# Designing a minibinder for uridine diphosphate glucose pyrophosphatase

The target is uridine diphosphate glucose pyrophosphatase isoform X2 from Octodon degus.

Target sequence: MERIEGAAVGPCSGSGFLRPLRLHYRQNGVQKSWDFMKTHDSVAVLLFNSSRRSLVLVRQFRPAVYAGEVERCFPGSLAAVGQDGSLELLPALPGSVGVTVELCSGLVDQPGLSLEQVACKEAWEECGYCLAPSDLRWVATYRSNRGPARWARWGPGRRGRTHRGCAPAPGWRPGLCGQPRHPQDPQCHLWCIMVP

Starting binder: GIIELDLDLPLDDGIIKLKITIERVEEGDRIFYKVRLQFIEGGVTRTVDVTVEYDPDSDSLTPVDVVNPDDVSTEQAVLLALALVRFVVDN

The predicted pose of the binder on its target:
């Protein structure tokens, strides 16, 4: 159980992980600009334990998921944060709203590591499996159509709960899956392995 | 044919059972794998259906449909379905 206390938000400057940028350009003679966020790509690994007939998943607290749930349940909580650089306390939600169960995953944020090396590193750090790059089978690479991967908690959906407005995203449809992905969406590189 | 798997998702305070059904379907020259993921916890079942298209020329997998009426993470379900179909295609 995650106990979260004193959650507060403030401005983020100088981050090594998030790089907000503005593209300035002319289109058909019209001056335009567009803001975007440059983020890291990610690696995800499906670890299947064949002897136990089980999947190896990671349960962890995601601060961004928690903050997103706070904003969803209390709209405006993040909007005016830190105009003067100070921290702003958030309305309290149970820590469980920020807990996810995910595939083993990590950011591609170390120059010099191959994607397979990142995957092996994450399998060791998160799941305790010592793998070689040659053990991995590449599955797919895709771009998220909403920036960094969105995550809804594993668990029952509840009508009328205190998390009102925190509904899961609608199910995929051919139009949703077939819509062009934005070039700025980060890539997720998916691998799998069967372990004894 | 239809492939059925029963897997465990161990958690700190219990186990979620995962029932997986994978059906290969051909429509003309297109090959699809219909993946049903059923997460069973405390007698409650949540179902996500993911349809994955396989292109044998490029050996690529593409999610083309998701039906997720319950409170399950769509992205994690898609990732899981892709990896399961990859395993089926390779074996």

All structures and changes in binding described here come from computation, not experiment.

## Step 1: D59N/D71E/A83I

How does the starting binder respond to D59N/D71E/A83I?

Result: Predicted affinity decreases, so the start remains the running best. Binder Asp59 forms a salt bridge with target Arg137 that neutral Asn cannot keep, a plausible cost. In the binder's helix, Ile83 extends Ala's contact with target Leu46 to Val139 and Leu190, while loop residue Glu71 stays peripheral.

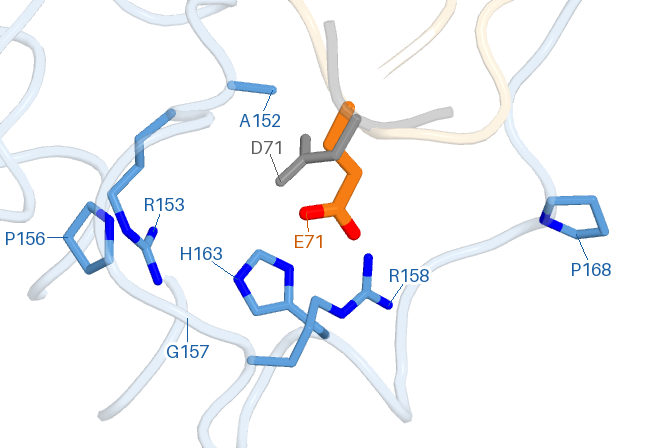
D71E near target Ala152, Arg153 and Arg158, with the old side chain gray, the new one orange and target residues blue. Each close-up shows one of several predicted models, with close polar atoms joined by dashes; only those that persist from model to model count as bonds in the text.

## Step 2: L7W/V64E/A83I

What happens with L7W/V64E/A83I?

Result: The variant scores far below the start and is dropped. No reliable pose emerges, so its contacts cannot be read. Leu7, on the binder's first strand, lies against target Phe48, Arg53 and Leu55, where Trp may be too bulky.

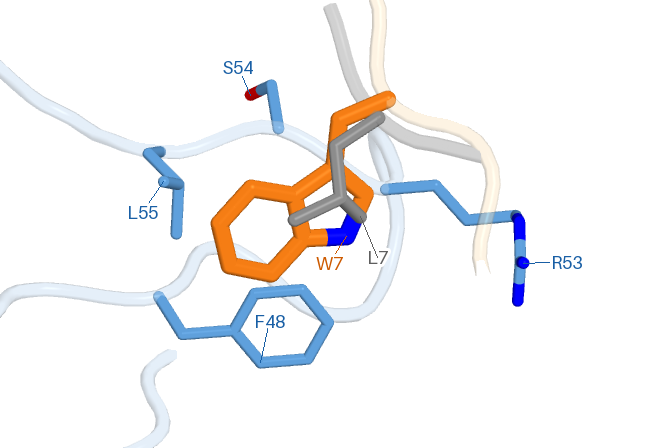
L7W, laid onto the earlier pose, beside target Phe48, Arg53 and Leu55.

## Step 3: V72F

Does V72F, in a binder loop, make a difference?

Result: It is predicted to be neutral and is not kept. Val72 only grazes target Trp154, and Phe finds no lasting partner.

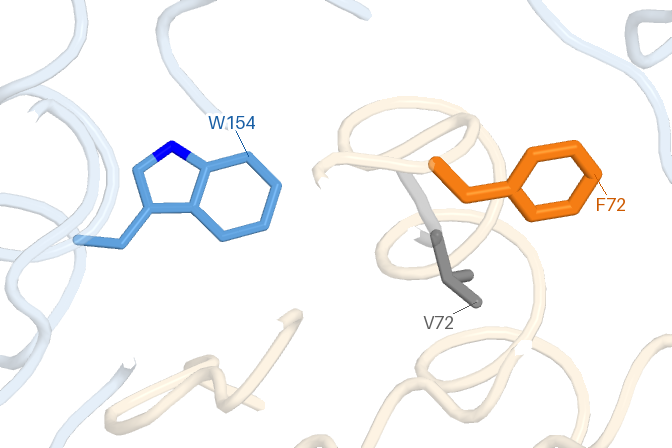
V72F near target Trp154.

## Step 4: D6I/D12Q/R46M

What comes of replacing charged residues through D6I/D12Q/R46M?

Result: Predicted affinity is about unchanged, and the start stays. Binder positions 6 and 12 merely brush target Arg53 and Arg59, before and after, and Met46 just reaches target Gly155. These charges appear to contribute little.

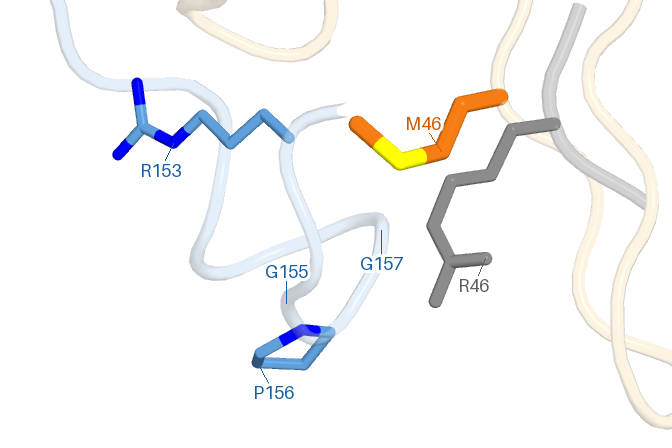
R46M near target Arg153, Gly155 and Pro156.

## Step 5: Q76Y/L79V/L80I

How does the binder's helix take Q76Y/L79V/L80I?

Result: The variant scores level with the start and is set aside. Tyr76 gives up Gln's hydrogen bond to the target's Leu103 backbone and rests against Trp151 and Trp154. Val79 retains target Leu103 and Leu190 but loses Tyr142, and Ile80 retains Leu55 but loses Leu46. The new aromatic contact may offset these losses.

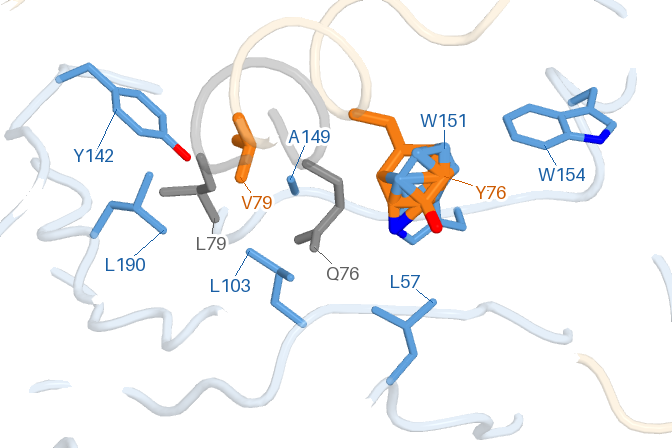
Q76Y and L79V among target Leu103, Tyr142, Trp151, Trp154 and Leu190.

## Step 6: L7F/L11N/A83F

What is the effect of L7F/L11N/A83F?

Result: The combination underperforms in silico and is discarded. Binder Phe7 loosens Leu's hold on target Phe48 and Arg53 and loses Leu55, while position 11 remains marginal. Phe83 adds target Cys192, but binder Leu79 leaves target Leu103, suggesting that the rings disturb the fit.

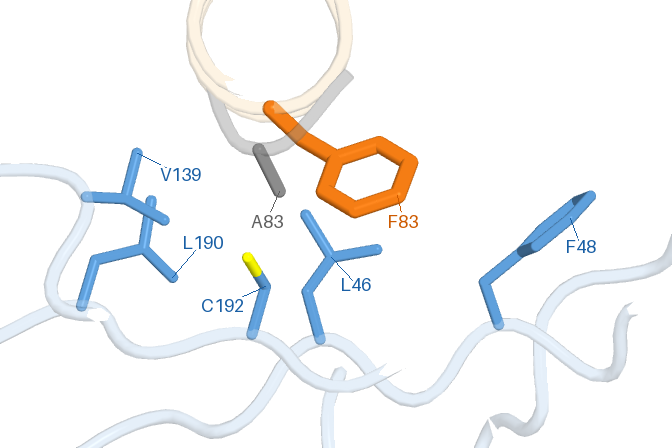
A83F beside target Leu46, Phe48 and Cys192.

## Step 7: V67I/L80F/F87W

Where do the larger side chains of V67I/L80F/F87W lead?

Result: They are predicted to be deleterious together, leaving the start in place. Binder Phe80 trades target Leu46 and Leu55 for Leu57, Leu103 and Trp154. Trp87, like Phe, meets only target Met194, and position 67 stays out of contact. The added bulk may unseat the helix.

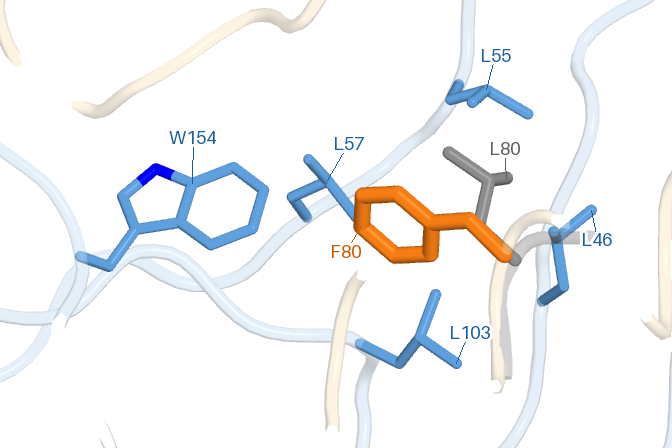
L80F among target Leu46, Leu55, Leu57, Leu103 and Trp154.

## Step 8: F87L

What does F87L do on its own?

Result: Predicted affinity increases, and this becomes the running best. Binder Leu87 keeps target Met194 and adds Cys192. As the pose shifts, binder Leu84 reaches target Leu46 and binder Arg86 reaches Cys192. A smaller aliphatic side chain probably lets the helix settle against the target's sheet.

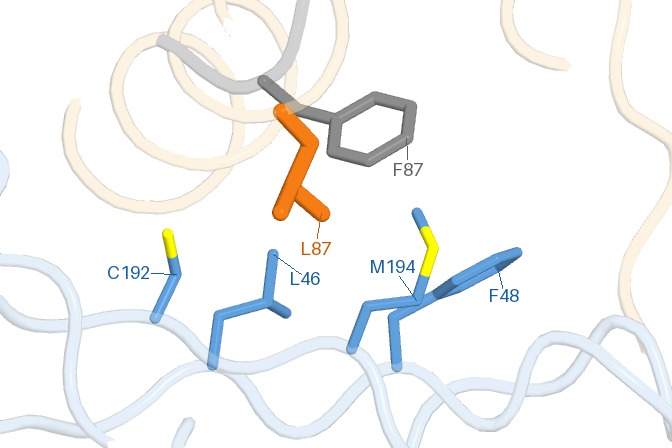
F87L beside target Phe48, Cys192 and Met194.

## Step 9: L9V/P10L/A83S

How does L9V/P10L/A83S compare with the running best?

Result: It is superior by the score and is carried forward. Binder Pro10 has no stable contact, whereas Leu10 lies against target Arg52 and Ser54 and forms backbone hydrogen bonds with Leu55 and Leu57. Binder Asp8 also regains backbone bonds to target Arg53 and Leu55. Val9 and Ser83 preserve contact with target Leu57 and Leu46, respectively. Proline lacks a backbone NH, so removing it plausibly improves strand pairing, though no mutation is isolated here.

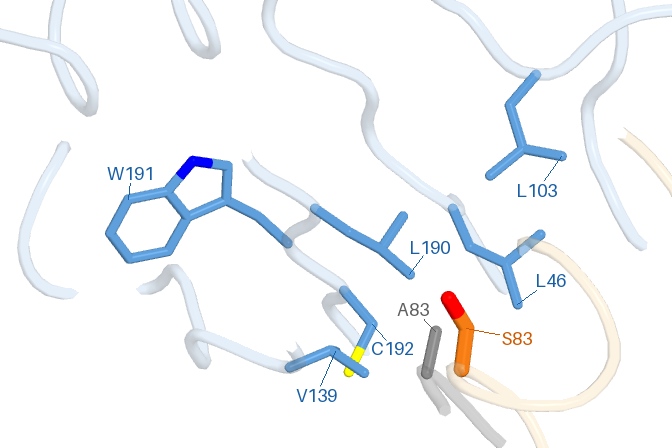
A83S near target Leu46, Val139 and Leu190.

## Step 10: L10P/L82K/S83A

What follows from L10P/L82K/S83A?

Result: Predicted affinity decreases sharply, so the step 9 design stays. The binder adopts a different pose, with Pro10 losing the backbone pairing, Lys82 leaving target Leu190, and Ala83 moving from target Leu46 to Leu57 and Glu102. Since earlier designs tolerate Pro10 and Ala83, the charge placed at a hydrophobic contact may be an important part of the loss.

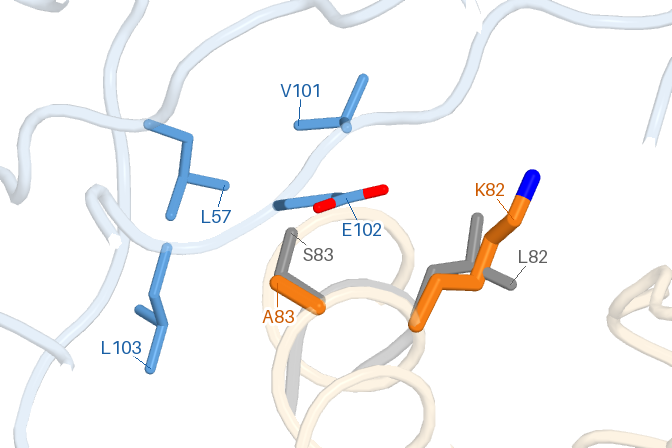
S83A and L82K near target Leu57, Val101 and Glu102, with the old binder laid onto the new pose.

## Step 11: L61R/V66G/R86G

How does the design fare with L61R/V66G/R86G?

Result: It scores below the running best and is dropped. Binder Arg61 gains a hydrogen bond to the target's Val139 backbone, but Gly86 forfeits Arg's packing against target Arg137, Val139 and Cys192. Binder Asp59 also loses its salt bridge. Position 66 has no steady contact either way, although glycines could destabilize both strand and helix.

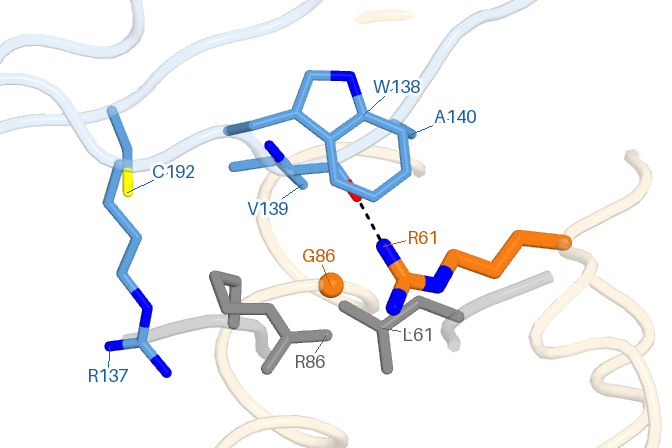
R86G and L61R beside target Arg137, Val139 and Cys192.

## Step 12: L79E

What is the consequence of L79E?

Result: It is predicted to be strongly deleterious and is not kept. Binder Glu79 still sits against target Leu103 and Leu190 and adds a hydrogen bond to Tyr142, while binder Gln76 loses its bond to Leu103. The new bond probably cannot repay the cost of burying a charge among leucines.

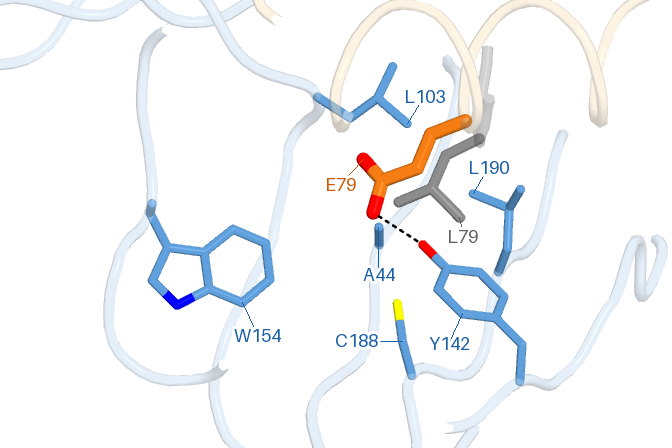
L79E among target Leu103, Tyr142 and Leu190.

## Step 13: L7Y/P63Y/L79I

What does L7Y/P63Y/L79I bring?

Result: The variant is far inferior by the score, and the running best stands. Binder Tyr7 loses target Leu55, and Tyr63 finds no partner. Ile79 keeps Leu's contacts and adds target Tyr142, but binder Leu82 and Arg86 lose packing. The contacts do not single out a cause, though an aromatic at position 7 again accompanies a decline.

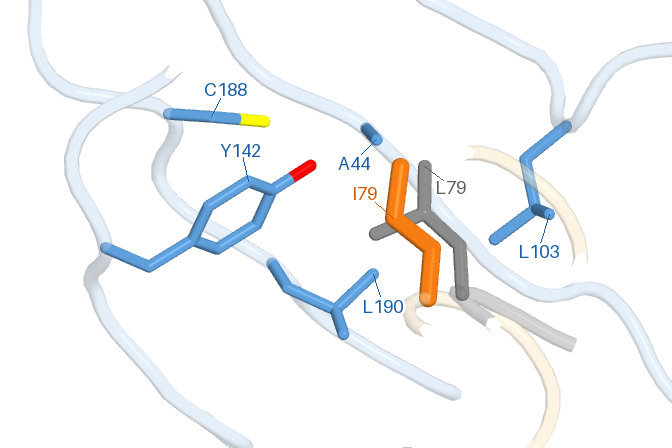
L79I among target Leu103, Tyr142 and Leu190.

## Step 14: P63I

Does P63I, on the binder's fifth strand, matter?

Result: It underperforms in silico and is discarded. Ile63 touches target Trp172, whereas Pro has no steady partner, so the contacts do not explain the decline.

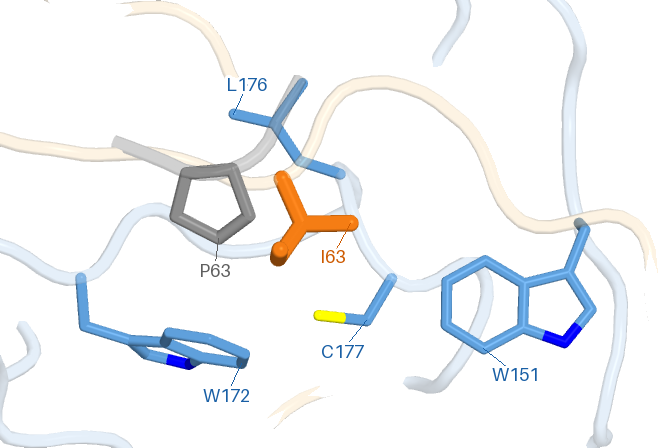
P63I near target Trp151 and Trp172.

## Step 15: E41V/S83T/D90L

How does E41V/S83T/D90L affect the design?

Result: Predicted affinity falls, and the step 9 design remains. Binder Val41 and Leu90 give up salt bridges to target Arg59 and Arg137, respectively, and binder Asp59 loses its bridge too. Thr83 adds target Val139 and Cys192, which apparently does not make up for the missing charge pairs.

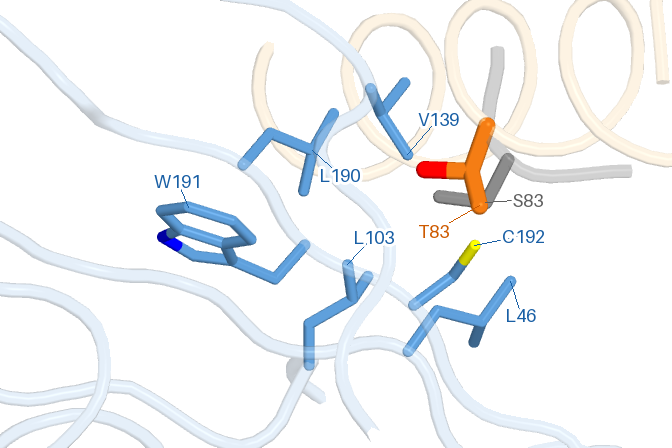
S83T beside target Leu46, Val139 and Cys192.

## Step 16: I20V/S73D/E75D

What happens when I20V/S73D/E75D is introduced?

Result: It outperforms the running best in silico and replaces it. Binder Asp75 loses Glu's salt bridge to target Arg146, but keeps the hydrogen bond to Ser144 and both bonds to and packs against Tyr142. The shorter acid may fit more closely. Val20 makes no stable contact and Asp73 lies near the like-charged target Glu102, making Asp75 the likeliest, though unproven, contributor.

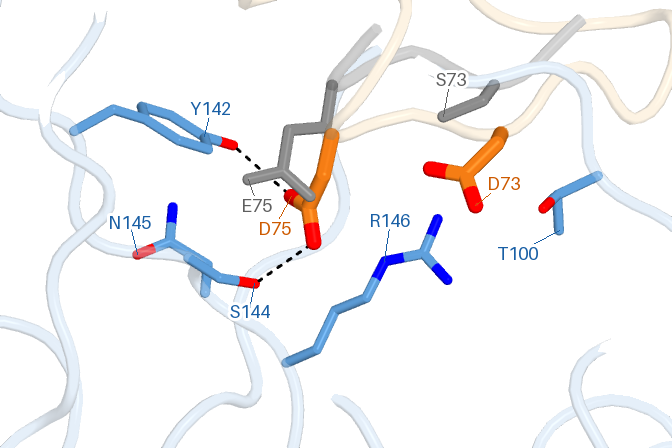
E75D and S73D near target Tyr142, Ser144 and Arg146.

## Step 17: D8F/D75Q/Q76I

What is the outcome of D8F/D75Q/Q76I?

Result: The variant scores far below the running best and is dropped. Binder Phe8 preserves the backbone pairing, but Gln75 loses the hydrogen bonds to target Tyr142 and Ser144, and Ile76 loses the one to Leu103. Because the Leu103 bond is dispensable in step 5, the loss at position 75 may matter more.

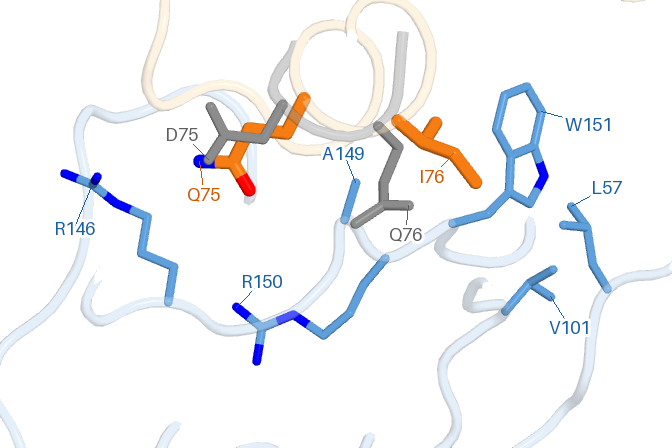
D75Q and Q76I near target Leu57, Val101 and Arg146, with the old binder laid onto the new pose.

## Step 18: D6E

Does D6E change anything?

Result: It is predicted to be neutral and is not adopted. Either acid at binder position 6 only skims target Arg53.

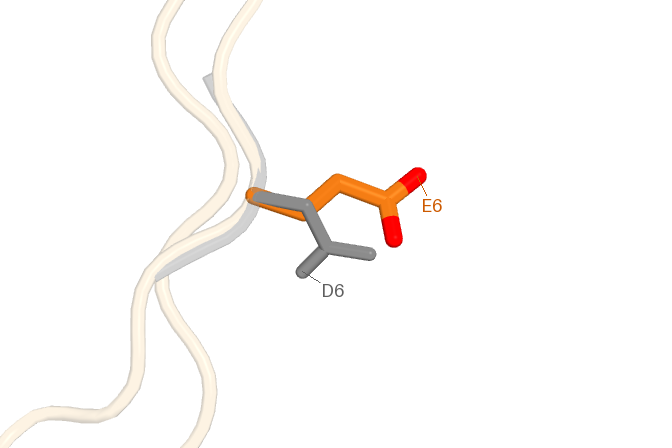
D6E, with no target residue close enough to be drawn.

## The overall best design

The step 16 design is the overall best, carrying L9V/P10L/I20V/S73D/E75D/A83S/F87L. It scores far above the start, and its interface is predicted with confidence.

Final binder: GIIELDLDVLLDDGIIKLKVTIERVEEGDRIFYKVRLQFIEGGVTRTVDVTVEYDPDSDSLTPVDVVNPDDVDTDQAVLLALSLVRLVVDN

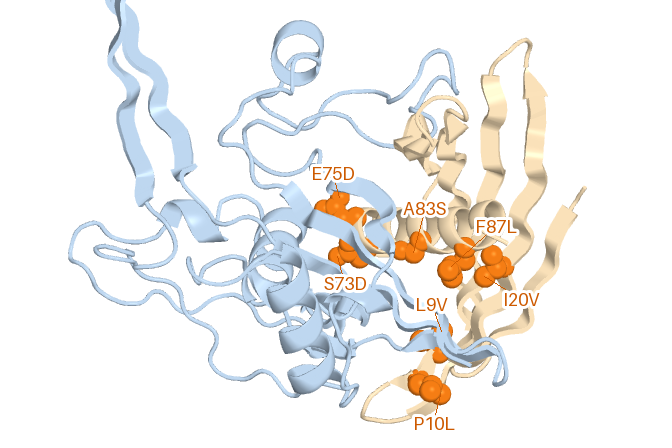
The final complex, with the target pale blue, the binder pale orange and side chains that differ from the start as orange spheres.

## What does this target want from a binder?

The predictions favor a strand that pairs with the target's backbone at Arg53, Leu55 and Leu57 through binder positions 8 and 10, with Leu rather than Pro at 10. Aliphatic residues at 7, 9 and 11 pack alongside it. Every variant with an aromatic at 7 scores lower, though always with other mutations present.

On the binder's helix, they favor leucines at 79, 80, 82 and 87, covering the target's hydrophobic surface around Leu46, Leu103, Leu190 and Met194. Leu outscores Phe at 87, and a charge at 79, and probably at 82, is best avoided. Position 83 seems to suit a small residue, since every combination containing Ile, Phe or Thr there underperforms.

Around this core, the predictions favor binder Asp75 bonding to target Tyr142 and Ser144, and acids facing the target's arginines: binder Glu41 at Arg59, and binder Asp59 and Asp90 at Arg137. Binder Pro63 and Arg86 also appear worth keeping. Most of these preferences come from combined mutations, so the evidence is firmest at the individually tested positions 63, 79 and 87.